User: The target is an FMN-dependent dehydrogenase with this sequence: MPSFRVIVSVGRLRPGVAAQSVETAAAEAAAELTVVEATGVDAVAGEARLTVRFLADGAEEALRIAEHTVAGVQRCAEVGRWQLTERVGGRWFRRA

The starting binder is a nanobody, numbered sequentially along its chain: EVQLVESGGGLVQAGGSLRLSCVASGISIEDYVLAWYRQPPGNERDWVATIWGDLTFYADSVKGRFTVSRDNAKNTLYLQMNSLEPEDTATYYCWDFDGSIWGQGTLVTVSS

Computed backbone of the complex, before any changes:
């Protein structure tokens, strides 16, 4: 089964929300629909970015899962840009 | 209005320490993604550190030497810089990701 990542730029936390809770919420949202392989938060050029890696049967299903995951993040924090990538041959290719 | 004001820069010898401050007004820094950047003379701004809630992230060049933190009661972001090297010479800026707001900067000069 192919592996995908949704990568979400995150911003202002909702009042009373810990940043760790946002990562958990994202993982839980994705887990409602598929197998979550990994999550992480890092900073890229100063922006905080949340990554959820998951399994899907193709880009169409992966996009639905990514949108569901982003909605989970949006309940907890501001969401900027996000993207979907697929792992092919050890490399990542943007699908959305 | 949102304002960020950096302070604490100065001249320091290599191996020394400085603590920079960034006082915010118009936002509560507790919830925001905040960062330190620096601009060495004649170069572009480089990312230094980011804080998001209780999570902190550092550029490889400063890991283990610099610490970002905040004091929510004072609405102030800090950058503790230890083991300073001449390559750390730069104007240091704080930055608010959500509002795309920069401070005016504070100059740090590290001498040999």
């Amino acid at each position: 089964m192919p592996s995908f990542r949704v990568i979400v730029s995150v911003g202002r936390l909702r009042p009373g929300v810990a940043a760790q809770s946002v990562e958990t919420a994202a993982a839980e949202a994705a887990a409602e629909l598929t197998v979550v392989e990994a999550t992480g938060v890092d900073a890229v050029a100063g922006e905080a970015r949340l990554t959820v890696r998951f399994l899907a049967d193709g880009a169409e299903e992966a996009l639905r899962i990514a949108e569901h995951t982003v909605a989970g993040v949006q309940r907890c924090a501001e969401v900027g840009r996000w993207q979907l990538t697929e792992r092919v041959g050890g490399r990542w290719f943007r699908r959305a | 209005e949102v304002q960020l004001v950096e302070s604490g820069g100065g001249l320091v010898q290599a191996g020394g320490s400085l603590r920079l401050s960034c006082v915010a007004s118009g936002i509560s820094i507790e919830d925001y993604v905040l960062a330190w950047y620096r601009q060495p003379p004649g170069n572009e701004r480089d990312w230094v550190a980011t804080i998001w809630g209780d999570l902190t992230f550092y550029a490889d060049s400063v890991k283990g030497r610099f610490t970002v933190s905040r004091d929510n009661a004072k609405n102030t972001l800090y950058l503790q810089m230890n083991s300073l090297e001449p390559e750390d010479t730069a104007t240091y800026y704080c930055w608010d990701f959500d509002g795309s707001i920069w401070g005016q900067g504070t100059l740090v000069t590290v001498s040999s």

Where do they meet?

Advisor: All structures and outcomes here are computed predictions, and none comes from an assay. The site covers the target's strand and loop from V10 to G16, a helix carrying A19 and V22, the stretch from V41 to A48, and nearby E78.

In the starting binder, CDR1 lies along target G11 to L13, and F97 and D98 of CDR3 also meet G11. CDR2 sets W52 among hydrophobic side chains, with L55 and F57 against target V41. Framework residues Y37 and W47 cover the target's A45 and G46 turn. Each variant is compared with the reference, the best design so far.

User: What does F97N+D98L do in CDR3?

Advisor: It is predicted to bind more tightly and becomes the reference. Binder N97 keeps the phenylalanine's contact with target E47 but leaves G11. L98 only grazes target G11 and E78, giving up the aspartate's hydrogen bond to the R12 backbone. Elsewhere, binder Y37 and T50 gain contacts with target A45 and A43. Removing a negative charge near E78 may help, but neither mutation is tested alone.

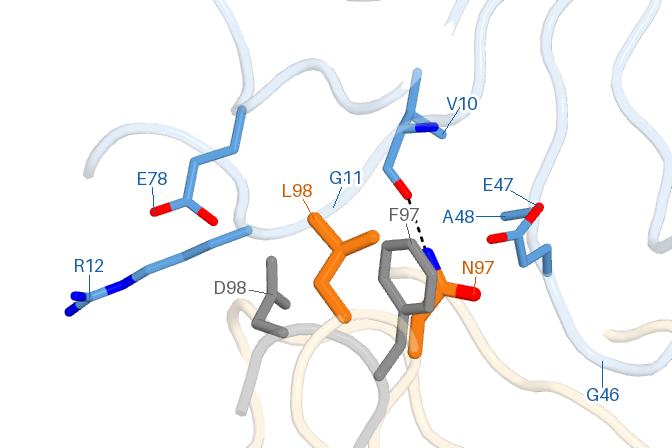
F97N+D98L near target G11, R12, E47 and E78, with old side chains in gray, new ones in orange and target residues in blue. These views use one predicted model apiece and draw its polar contacts as dashes; the description keeps to bonds found in a majority of the models.

User: And D31Y, in CDR1?

Advisor: This mutation is predicted to be beneficial and is carried forward. In the reference, binder D31 forms a salt bridge with target R12 and a backbone hydrogen bond with L13. Tyrosine keeps the backbone bond and lays its ring against L13 and P15. Covering that nonpolar surface appears to be worth more than the salt bridge.

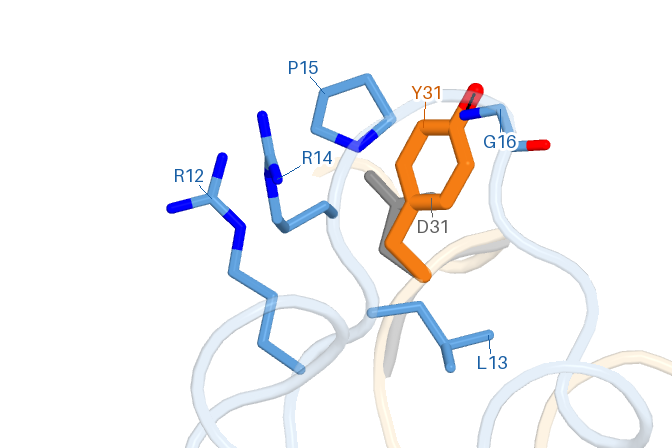
D31Y beside target R12, L13 and P15.

User: How does N97Y+L98S compare?

Advisor: It is superior by the score and takes over as the reference. Binder N97, which by now hydrogen-bonds to the target's V10 backbone, gives way to a ring spanning V10, G11 and E47. S98 trades leucine's contact with target G11 for a hydrogen bond to E78. Binder Y37 and W95 also gain contact with target G46. Both the broad ring and the small hydroxyl plausibly suit their surroundings, though their shares cannot be separated.

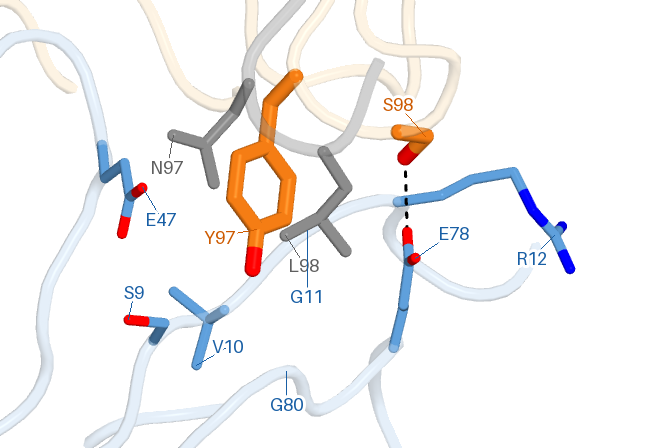
N97Y+L98S with target V10, G11, E47 and E78.

User: What about S98T?

Advisor: That variant is predicted to bind more weakly, so serine stays. Threonine loses the hydrogen bond to target E78 and only brushes G11, R12 and E78, while binder Y97 loses contact with target V10. The added methyl group may make it harder to position the hydroxyl and the neighbouring ring.

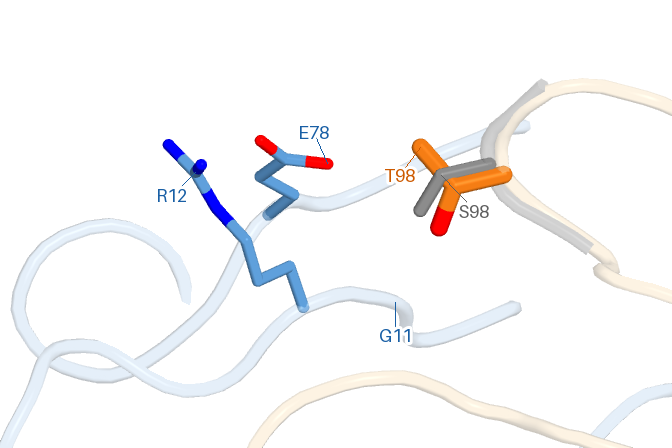
S98T near target G11, R12 and E78.

User: And S98D, at the same position?

Advisor: It is predicted to be neutral, and the reference is unchanged. Aspartate gives up target E78, rests against G11 and R12, and hydrogen-bonds to the R12 backbone. Binder W95 loses its contact with target G46. One polar attachment seems to substitute for another, so a negative charge here is not a problem in itself.

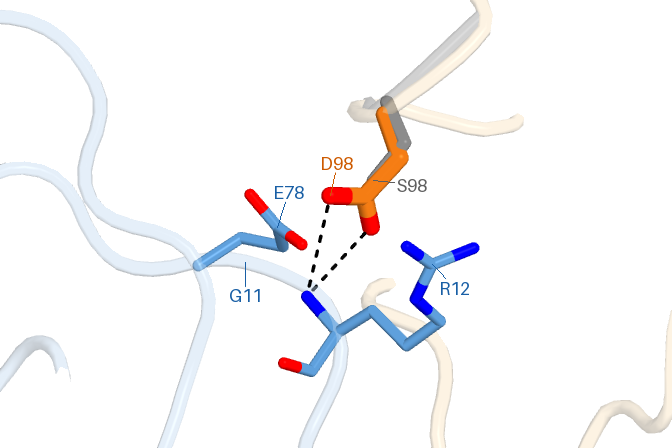
S98D with target G11, R12 and E78.

User: What happens with V33W+W95N?

Advisor: The pair is predicted to be strongly deleterious and is dropped. Binder V33 fits against target G11 and A48, whereas tryptophan keeps only A48. N95 has no stable contact to replace that of W95 with target G46. Binder Y31 also loses its side-chain contact with target L13 and a hydrogen bond it makes to the G16 backbone, and Y37 loses its bond to the A45 backbone. Such scattered losses suggest that a bulky residue at 33 shifts the binder, although the change at 95 may contribute.

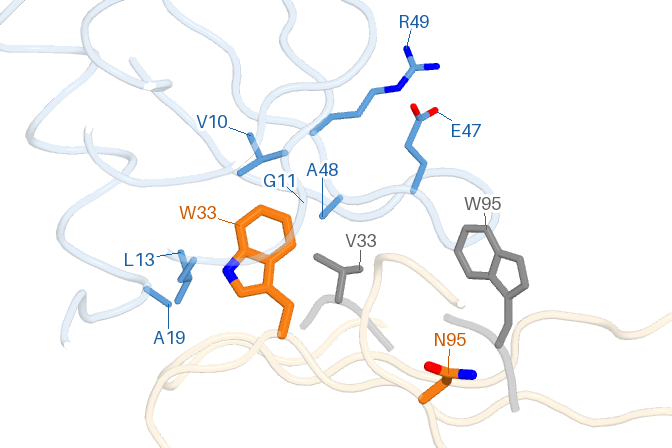
V33W+W95N near target G11, E47 and A48.

User: How does Y31D+W52F fare?

Advisor: It is inferior by the score and is not kept. Binder D31 retains the backbone bond with target L13, but lacks the tyrosine's contacts with L13, P15 and G16. In CDR2, F52 still reaches target V10, L13, A19 and A48, yet misses V22 and V41. It also has no ring NH for the hydrogen bond W52 makes to the G11 backbone. Binder Y32 gains a hydrogen bond to target R12. The earlier result at 31 suggests aspartate costs something, so the effect of W52F alone remains uncertain.

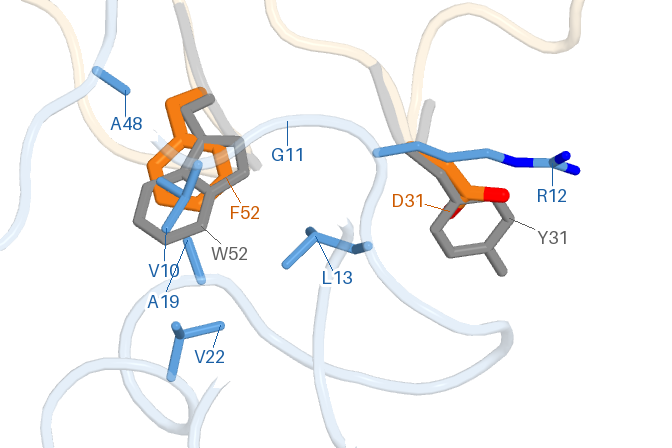
Y31D+W52F with target V10, G11, L13, A19, V22 and A48.

User: What does F57L do in CDR2?

Advisor: It is predicted to be harmful, so phenylalanine remains. The ring spans target V41, D42 and A43, while leucine reaches just D42 and A43. Binder W47 also loses target A45, and L55 loses A19. A flat ring probably covers this strand better and supports its neighbours in the binder.

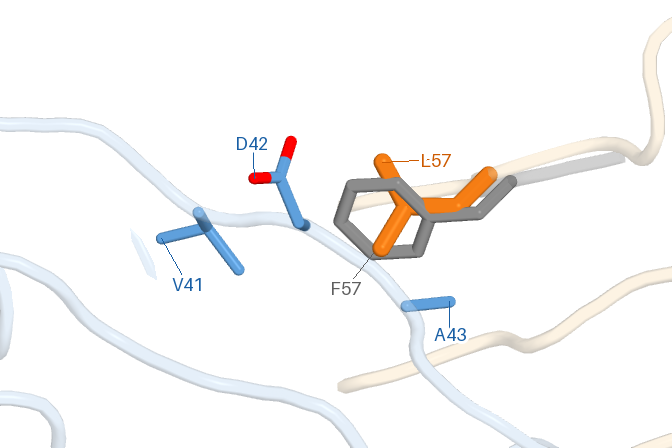
F57L against target V41, D42 and A43.

User: What about Y31L?

Advisor: This one is predicted to be harmless, with no clear gain, and Y31 is retained. Leucine keeps the backbone bond with target L13 and the contacts with L13 and P15. It loses the hydrogen bond to G16 but adds contact with R12. Since leucine matches tyrosine and tyrosine outperforms aspartate, nonpolar coverage seems to matter more than aromaticity here.

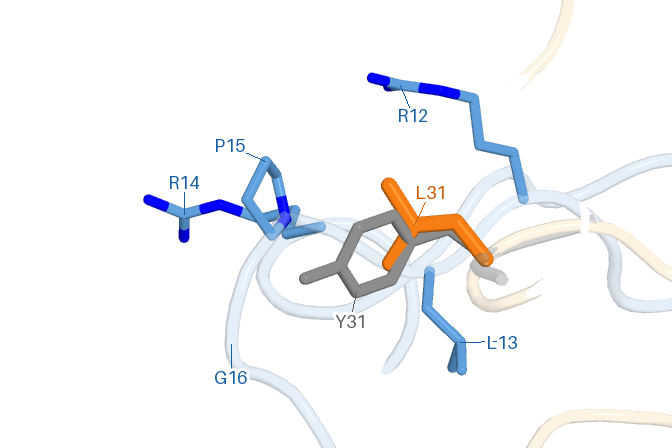
Y31L beside target R12, L13, P15 and G16.

User: And Y31T+G53L?

Advisor: The variant is predicted to bind much more weakly and is set aside. In the reference, binder Y31 engages target L13, P15 and G16, and G53 lies just within reach of L13 and A19. The variant cannot be placed on the target with confidence, so there are no new contacts to interpret. Threonine may cover too little, or leucine may crowd CDR2, but both ideas are conjecture.

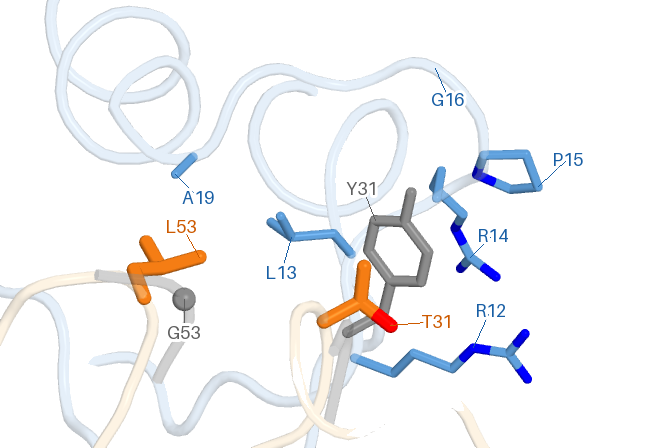
Y31T+G53L near target L13, P15, G16 and A19.

User: How does W95S compare?

Advisor: This CDR3 mutation is predicted to be deleterious, and tryptophan stays. W95 touches target G46, while serine makes no lasting contact. Binder Y37 loses G46 too, and Y97 loses target V10 and E47. Other variants can lose the contact between W95 and G46 without penalty, so the tryptophan's larger role may be to brace those binder tyrosines.

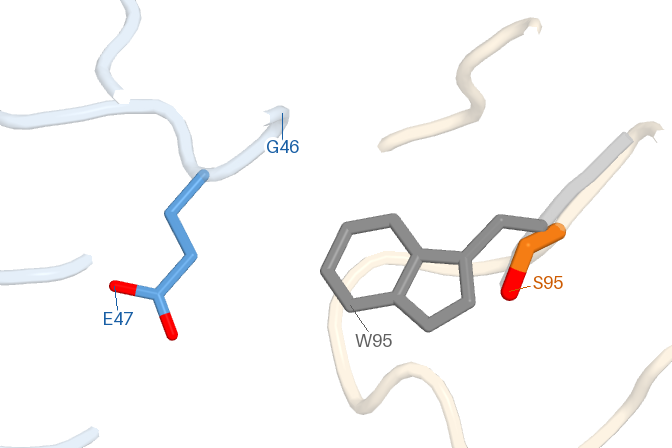
W95S near target G46 and E47.

User: What is the result for Y32F+T50S?

Advisor: It is inferior by the score, leaving the reference in place. Binder F32 lies against target R12 as tyrosine does, and S50 preserves threonine's hydrogen bond to the target's G46 backbone. The variant sheds a hydroxyl in CDR1 and a methyl in CDR2, but the contacts do not explain the decline.

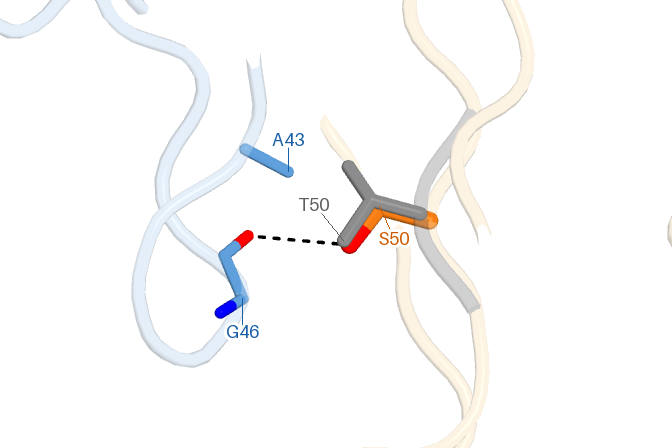
T50S with target A43 and G46.

User: What about F57R+Y97P?

Advisor: It is predicted to be very harmful and is not adopted. Binder R57 replaces the ring's broad contact with a salt bridge to target D42 and a hydrogen bond to the V41 backbone, still touching A43. P97 abandons target V10, G11 and E47 and only skims G46. Binder W47 and W95 lose target G46, and L55 loses A19. The new polar bonds apparently cannot offset removing two aromatic rings, and proline may also distort CDR3.

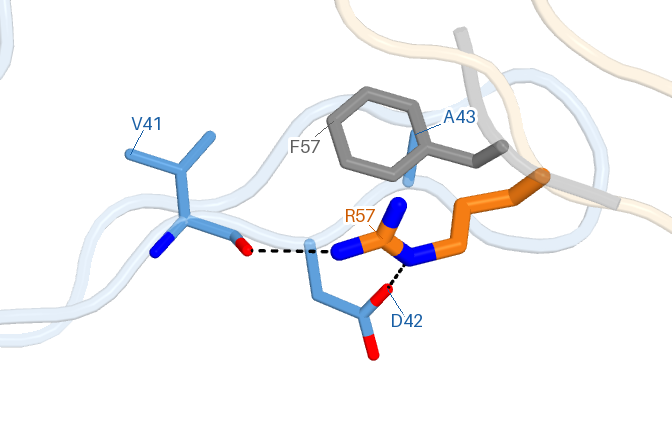
F57R against target V41, D42 and A43.

User: What does G53D do?

Advisor: It is predicted to be neutral, so glycine is kept. Where glycine hardly meets target L13 and A19, aspartate contacts L13, A18 and A19 and hydrogen-bonds to the A19 backbone. There is evidently room for a side chain in the model, but the cost of stripping water from a charge may cancel the added contacts.

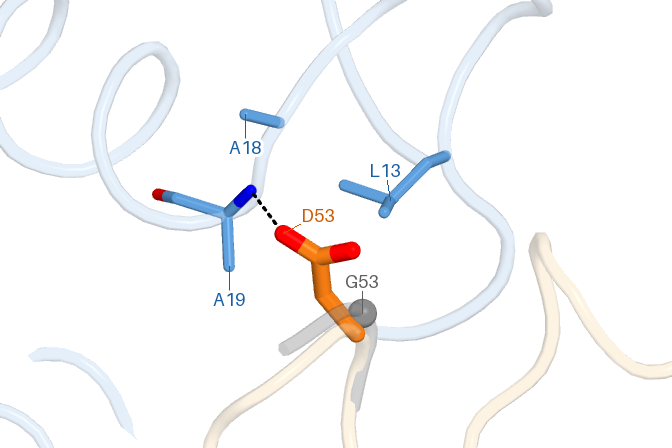
D53 of the G53D variant beside target L13, A18 and A19.

User: And D54S+S98R?

Advisor: The pair is predicted to bind more weakly and is discarded. Binder D54 has no persistent target contact, whereas S54 hydrogen-bonds to Q20. R98 replaces serine's hydrogen bond to target E78 with a salt bridge, and binder Y32 gains a hydrogen bond to target R12. These gains do not account for the result. Arginine might be costly to immobilize near the positive R12, but neither mutation is isolated.

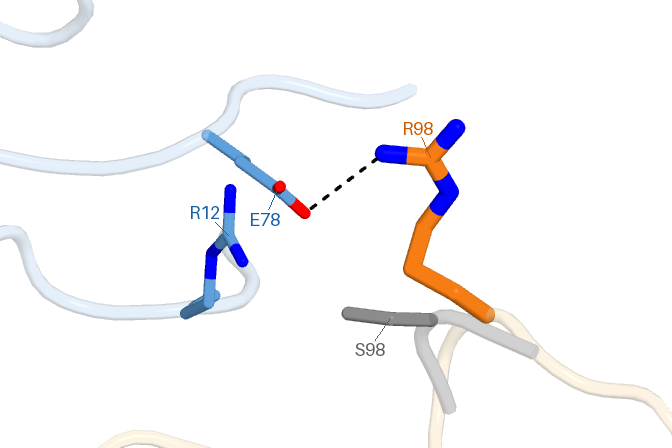
S98R near target R12 and E78.

User: How does D54E fare?

Advisor: It is about level by the score, and D54 stays. The longer glutamate reaches target A18 and A19 and hydrogen-bonds to the backbone of A19 and Q20, none of which aspartate does steadily. Binder W95 loses target G46. The new bonds may simply replace bonds to water, leaving little net gain.

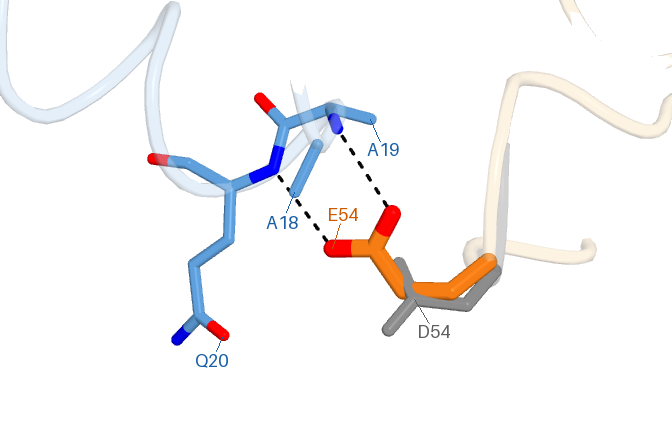
D54E beside target A18, A19 and Q20.

User: What about Y32F by itself?

Advisor: It is predicted to be harmless, and the reference keeps tyrosine. Either ring rests against target R12, so the hydroxyl appears dispensable. This points to T50S, alone or in combination, as the likely source of the decline with Y32F+T50S.

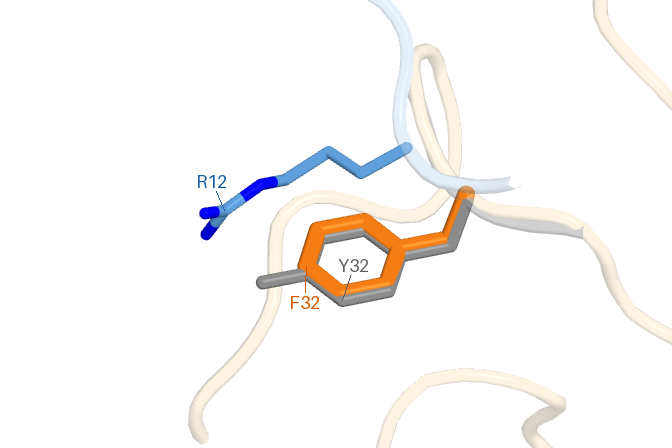
Y32F against target R12.

User: Which design is best overall?

Advisor: The one carrying D31Y+F97Y+D98S relative to the start. It is predicted to bind much more tightly than the starting nanobody, with a confidently modelled interface.

Its sequence is: EVQLVESGGGLVQAGGSLRLSCVASGISIEYYVLAWYRQPPGNERDWVATIWGDLTFYADSVKGRFTVSRDNAKNTLYLQMNSLEPEDTATYYCWDYSGSIWGQGTLVTVSS

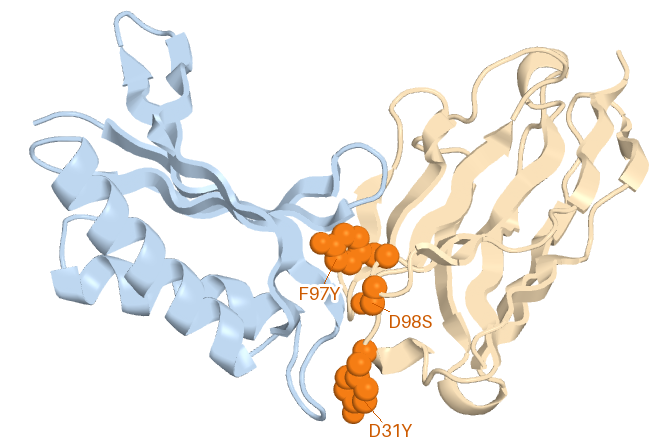
The final complex, with the target in pale blue, the binder in pale orange and side chains that differ from the start as orange spheres.

User: What does this target want from a binder?

Advisor: The predictions favor broad nonpolar coverage, secured by hydrogen bonds to the target's backbone. Binder W52 makes the widest contact, reaching target V10, L13, A19, V22, V41 and A48 and bonding to G11. Position 31 favors tyrosine or leucine over target L13 and P15, and position 32 takes either tyrosine or phenylalanine against R12. Position 57 favors an aromatic ring across target V41 to A43.

In CDR3, the preferred arrangement is tyrosine at 97, the bulk of W95 nearby, and serine or aspartate at 98. Binder Y37, W47 and T50 hold the target's turn around G46, with threonine the safer choice at 50.

The predictions argue against shrinking W95 or F57 and against threonine at 98. Tryptophan at 33, phenylalanine at 52, leucine at 53, proline at 97 and arginine at 57 or 98 also warrant caution, though each appears only alongside another mutation. Extra polar contacts from acidic residues at 53 or 54 bring no predicted gain, and a new salt bridge is no assurance of tighter predicted binding.